Interviewer: The starting design is a 93-residue minibinder: SFLEGLRALAAAIQEEPLMRAIVVGSAEAFEAAQEAGDTERMRRVERKYERGKRAVREHADDDEEALEYSRAFAEFLRRNLGIDVDETARRLQ

Its target is the tunicamycin resistance protein from Exiguobacterium: MIIWINGTFGVGKTTAAKGLQNRIPESVIFDPESVGQLLREQFPSTRMYGDFQDEPLWRELTRVLLERSDQSGERTMIVPMTVTNPIYFDEIIGELRRRGHLVHHVSLMASTTTVKRRLLRRFERPDSWGGRQAEARIQALTNPLFNQHIETDQLTKQGVVDAIALSCDLHVAPPCRKRIFS

Co-folded model of the target and the binder:
Amino acid sequence: MIIWINGTFGVGKTTAAKGLQNRIPESVIFDPESVGQLLREQFPSTRMYGDFQDEPLWRELTRVLLERSDQSGERTMIVPMTVTNPIYFDEIIGELRRRGHLVHHVSLMASTTTVKRRLLRRFERPDSWGGRQAEARIQALTNPLFNQHIETDQLTKQGVVDAIALSCDLHVAPPCRKRIFS
Amino acid sequence: SFLEGLRALAAAIQEEPLMRAIVVGSAEAFEAAQEAGDTERMRRVERKYERGKRAVREHADDDEEALEYSRAFAEFLRRNLGIDVDETARRLQ
Repeated sequence: MIIWINGTFGVGKTTAAKGLQNRIPESVIFDPESVGQLLREQFPSTRMYGDFQDEPLWRELTRVLLERSDQSGERTMIVPMTVTNPIYFDEIIGELRRRGHLVHHVSLMASTTTVKRRLLRRFERPDSWGGRQAEARIQALTNPLFNQHIETDQLTKQGVVDAIALSCDLHVAPPCRKRIFS
Repeated sequence: SFLEGLRALAAAIQEEPLMRAIVVGSAEAFEAAQEAGDTERMRRVERKYERGKRAVREHADDDEEALEYSRAFAEFLRRNLGIDVDETARRLQ
């Protein structure tokens, strides 16, 4: 199965993916940004658009690689990536679902107040270009298309992992204690 | 301007002493270079600050990492510009 972790700026998608991987045996983190880097290095035309998600080849390769990695059904693929364009979402997540793959999608949501605070902690004013883009992503992710929404403002890192697991109806191991006899 | 941007950011950062000290220390270093007529140091302060800021923005996944990378940013400024962020933080308390 595939677990797609979408989310707002600075919400900790990669941290959540690592936490979830530590609790799901035989899981792998798939990083679509690595596909983007390959395309920028080997296909110079992709740099003309700035955002690698705008490149149709990135969307196709990401889908194909995920499809092939999930083909055995013995492995959980964990995909931490922000996608806010409904067309791109359908071309990847939608197409994987149409091809018979189980794709659990979650959006890790933070309030506008929290996102503004996180921008300041990265030396970015909320009224900058980067700040306006982060706010636009909050609004885009509120669309029901990007269900299931997980409100994270009051959650710990472990609480976020637990909420993702619950949303995906997963049977995950509890946080590991040191074993005396293993 | 660069200096005006740093002053506005320092005013907005109220609860993060280390981060505020990075911004204030960089602004003071730039202003001192400007008062000395040292155009080369002005450019170097701006370039090094922007490099460190970019590293935090690009690598910090959450608030805990933002703090960790900000400590690395403070050390980077000390090594490359002689800016003592820790002294600045103590002065601002």

How does the binder sit?

Designer: Its L9, M19, I22, V23, V56 and F73 surround the target's F123, a loop residue. Its acidic stretch, D61 to E64, meets the target's G12, T14, T15, K157 and an arginine-rich helix. All structures and binding effects here are computed, and would need experiments to confirm them.

Interviewer: Each mutant builds on the best design so far. First is A60->V, where the binder's loop backbone hydrogen-bonds to target R122. What happens?

Designer: The modelled interaction gets weaker, so alanine stays. That bond disappears and the binder shifts, suggesting that a branched side chain fits this loop poorly.

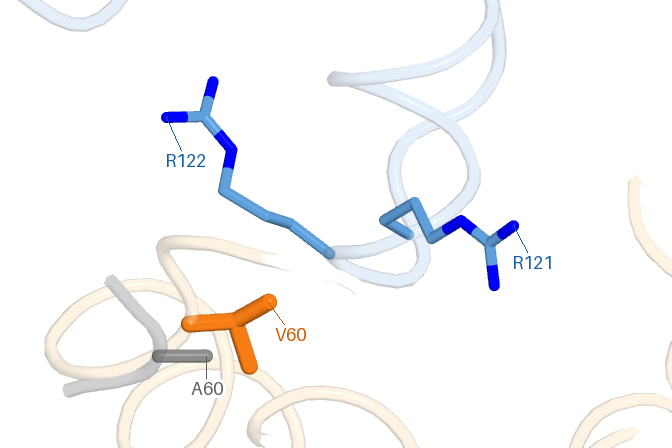
A60->V near target R121 and R122, with the old binder overlaid on the new pose, the old side chain gray, the new orange and target residues blue. Only one of the repeated predictions is pictured each time, with dashes for its possible hydrogen bonds; a bond that most other predictions lack is treated as absent in the text.

Interviewer: What about A12->L, Q14->R and A89->M? A12, in helix 1, grazes target L120; the others have no steady contact.

Designer: The predicted effect is positive, and all three carry forward. L12 rests against target L120, while R14 and M89 remain unengaged. Added hydrophobic contact is the likely reason, though no swap is isolated.

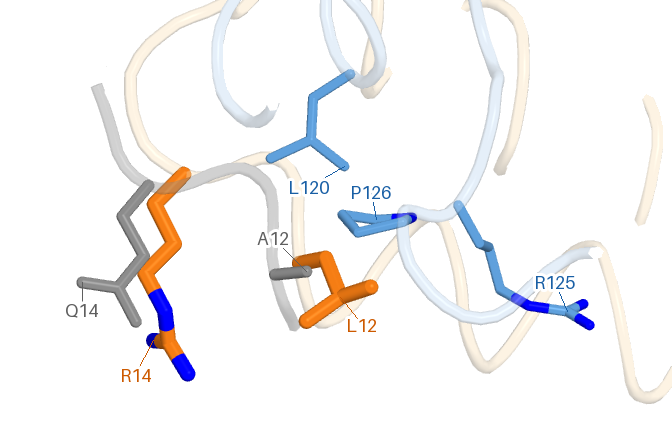
A12->L and Q14->R, with target L120, R125 and P126.

Interviewer: Next are G5->S, L9->S and R57->K. G5 grazes target R125, L9 contacts target F123 and R125, and R57 touches target F9 and pairs with target E124.

Designer: This mutant is expected to be a much weaker binder and is dropped. K57 keeps the salt bridge, but neither serine holds a contact. Losing leucine's nonpolar surface may explain part of it.

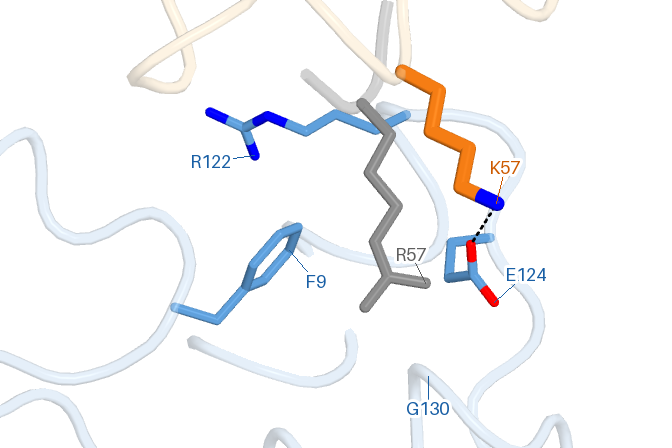
R57->K, with target F9, R122, E124 and G130.

Interviewer: And A60->I, A66->V and F73->I? A60 bonds to target R122; in helix 4, A66 meets target R121 and R122, and F73 meets target F123.

Designer: The predicted effect is strongly negative, so none is kept. The binder shifts, I60 lacks the backbone bond, and D61 loses contacts with target G12, T14 and T15. Branching at position 60 is again a suspect, but the swaps cannot be separated.

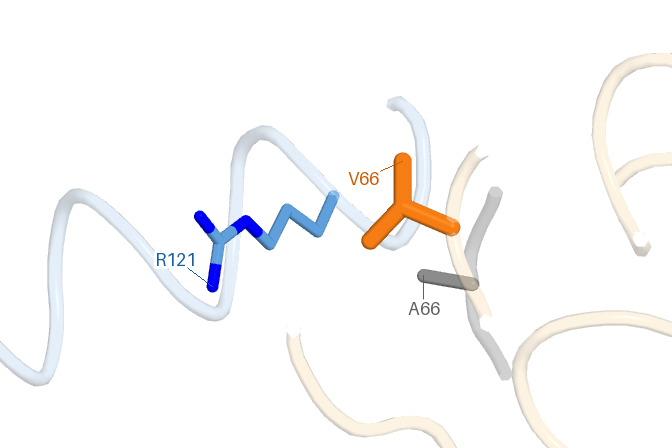
A66->V beside target R121, with the old binder overlaid on the new pose.

Interviewer: What does F73->W alone do, against target F123?

Designer: It is predicted to impair binding, so phenylalanine stays. Tryptophan still touches target F123, but D63 loses its salt bridge to target R118. Perhaps the larger ring disturbs the fit farther along the helix.

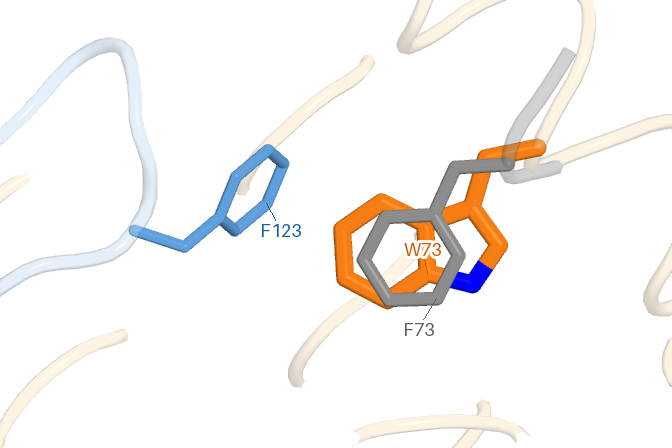
F73->W beside target F123.

Interviewer: In helix 2, M19 lies against target R121 and F123. How does M19->Q fare?

Designer: The modelled interaction gets stronger, making this the best design so far. Glutamine keeps both contacts and hydrogen-bonds to the backbone of target R121. It probably helps by offering an amide at a reach similar to methionine's.

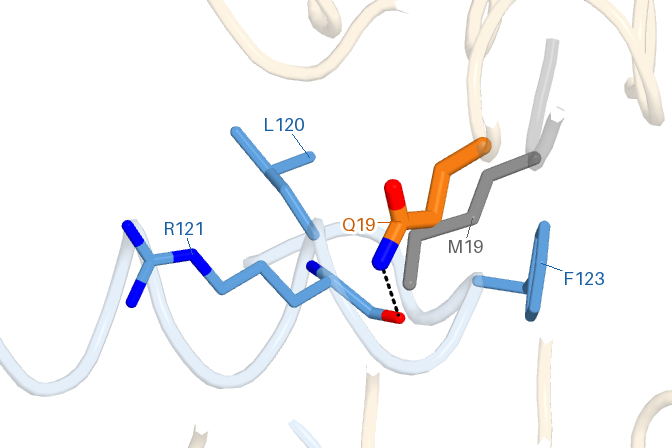
M19->Q, with target L120, R121 and F123.

Interviewer: And A66->S, where alanine rests on target R122?

Designer: That is predicted to impair binding greatly, and it is discarded. Serine makes no steady contact, the binder moves, and L12 leaves target L120. A hydroxyl may be costly where a nonpolar group can sit against arginine's carbon chain.

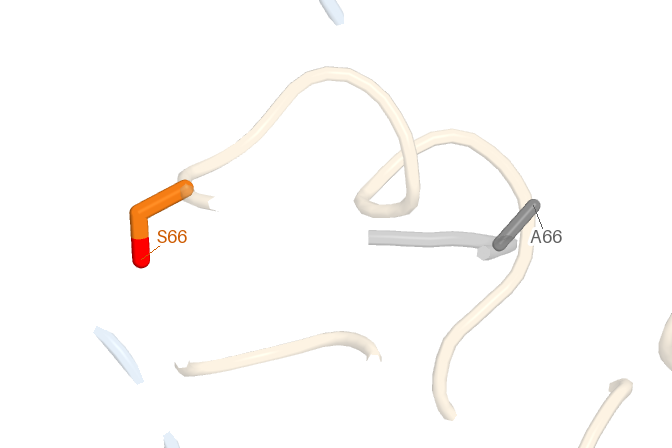
A66->S, with the old binder overlaid on the new pose.

Interviewer: Now E16->A, Y49->M and F73->S. E16 forms a salt bridge with target R121, while Y49 brushes target F123 and F73 presses against it.

Designer: The predicted effect is strongly negative, and the swaps are dropped. The binder cannot be placed reliably, so its new contacts are unknown. Removing both a charge pair and an aromatic contact is a plausible cause.

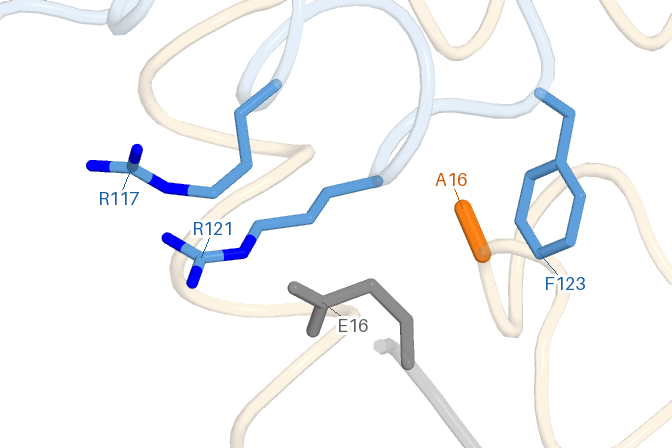
E16->A, with the mutant overlaid on the earlier pose near target R117, R121 and F123.

Interviewer: What of G5->S, D61->N and D63->Q? G5 grazes target R125, D61 hydrogen-bonds along target G12 to T15, and D63 pairs with target R118 and R121.

Designer: The modelled interaction gets far weaker, so nothing carries forward. In a shifted pose, N61 only brushes target T15 and R122, while S5 and Q63 hold no contact. The lost charges probably matter: carboxylates suit both arginines and the exposed backbone NH groups where a helix begins, as at target K13 to T15.

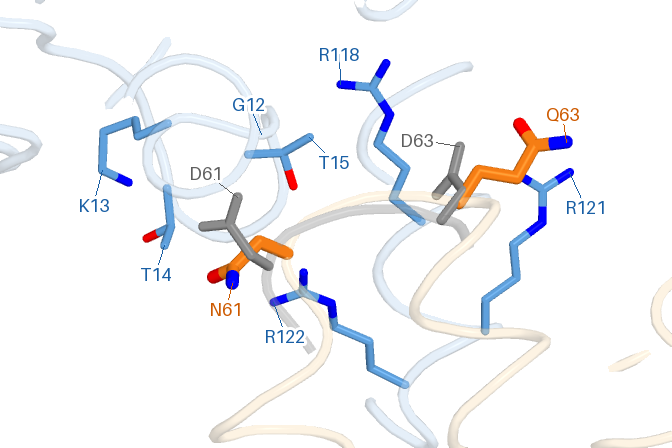
D61->N and D63->Q, with target G12 to T15, R118, R121 and R122.

Interviewer: E64 has a salt bridge to target K157. What follows from E64->L?

Designer: The mutant is expected to be a weaker binder, so glutamate remains. Leucine finds no steady partner, and the missing charge pair likely accounts for the loss.

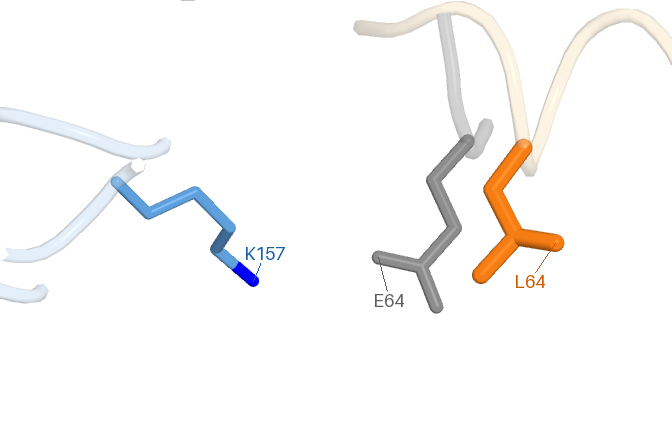
E64->L near target K157.

Interviewer: And D63->W, at the aspartate pairing with target R118 and R121?

Designer: The modelled interaction gets much weaker, and aspartate stays. Tryptophan lies against both arginines but cannot form salt bridges. Bulk apparently does not substitute for charge here.

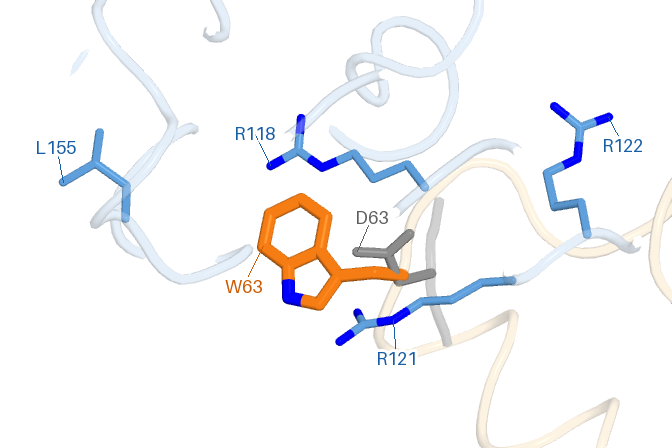
D63->W, with target R118, R121, R122 and L155.

Interviewer: Consider E16->I, A60->T and D62->N. E16 pairs with target R121, A60 and D62 bond through their backbones to target R122, and D62 also engages target T15 and K157.

Designer: Together they are predicted to impair binding severely and are set aside. I16 contacts target L120 and R121 without a salt bridge, T60 and N62 scarcely reach the target, and E64 loses its pairing with target K157. The cumulative loss of polar contacts probably outweighs the added packing.

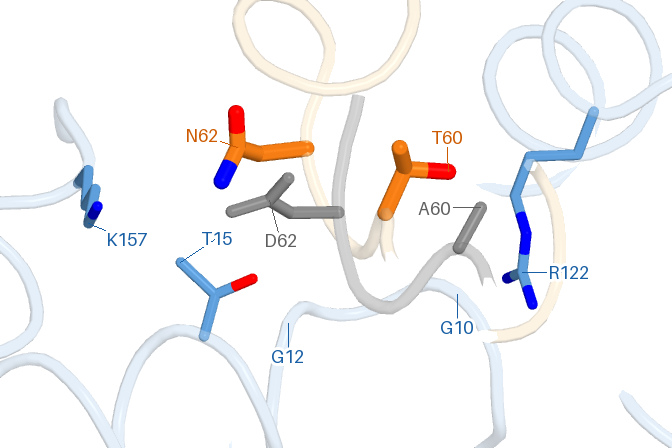
D62->N and A60->T, with target G10, G12, T15, R122 and K157.

Interviewer: How about G5->S, A8->E and A66->V? G5 and A8 brush target R125, and A66 sits against target R122.

Designer: This combination is predicted to improve binding and becomes the best design so far. E8 forms a salt bridge with target R125, V66 contacts target R121 and R122, and S5 has no steady partner. R57 also gains hydrogen bonds to the backbone of target R122 and F123, though some other contacts go. Both charge pairing and fuller packing could contribute. V66 also appeared alongside I60 and I73, so a discarded combination need not rule out each of its swaps.

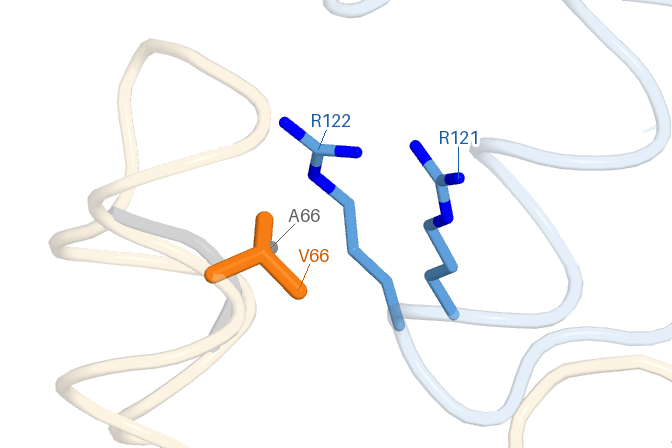
A66->V beside target R121 and R122.

Interviewer: Then L12->I, E16->L and K53->M? L12 touches target L120 and R125, E16 pairs with target R121, and K53 leans on target F123.

Designer: The predicted effect is negative, so they are not kept. I12 and M53 preserve their contacts, and L16 meets target L120 and R121. But position 16 loses its salt bridge, as does R57 with target E124, which may explain the decline.

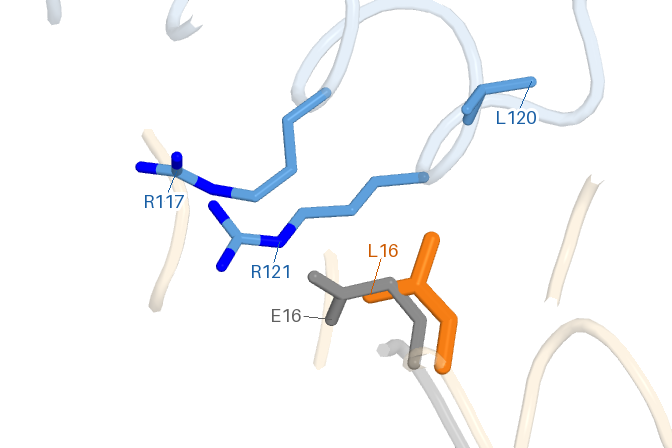
E16->L, with target R117, L120 and R121.

Interviewer: And I13->M, at a binder loop residue resting on target L120?

Designer: Predicted binding is essentially unchanged, so isoleucine stays. Methionine reaches target F123 as well as L120, while D63 loses some packing against target R118. The two effects may cancel.

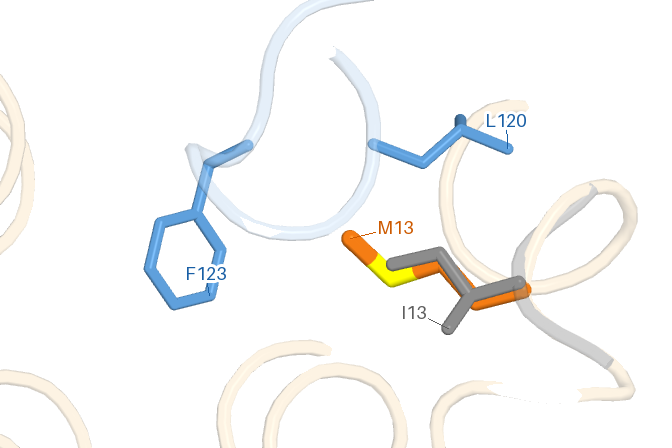
I13->M, with target L120 and F123.

Interviewer: Which design comes out best overall?

Designer: The one carrying G5->S, A8->E, A12->L, Q14->R, M19->Q, A66->V and A89->M. Its interface is modelled with confidence, and it is expected to be a much stronger binder than the start. Its sequence is: SFLESLRELAALIREEPLQRAIVVGSAEAFEAAQEAGDTERMRRVERKYERGKRAVREHADDDEEVLEYSRAFAEFLRRNLGIDVDETMRRLQ

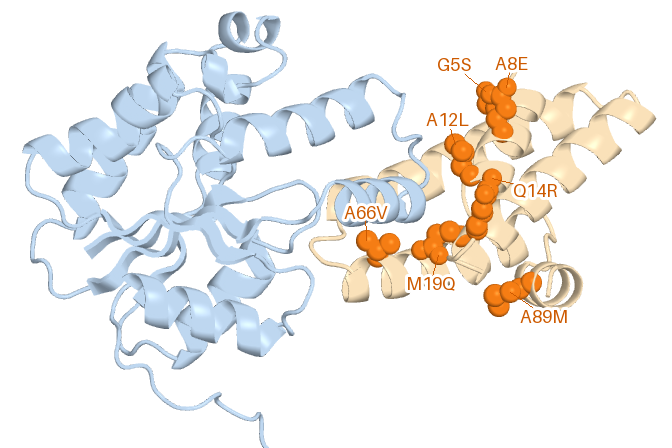
The final complex, with the target pale blue, the binder pale orange and side chains that differ from the start as orange spheres.

Interviewer: What does this target want from a binder?

Designer: The predictions favor a largely nonpolar pocket for target F123, including the binder's L9, I22, V23, V56 and F73, with L12 and I13 covering target L120. They favor glutamine at 19 to reach the target's backbone, and a compact nonpolar residue at 66.

Around that core, they favor complementary charges: E8 for target R125, E16 for target R121, R57 for target E124, D63 for target R118 and R121, and D62 and E64 for target K157. D61 caps the target's helix at T14 and T15, and its neighbor at 60 appears best left as alanine.

They argue against removing those acids, serine at 66 and tryptophan at 73. Branched residues at 60 also look unfavorable, as does shrinking L9 or F73, though the evidence on shrinking comes only from combined swaps.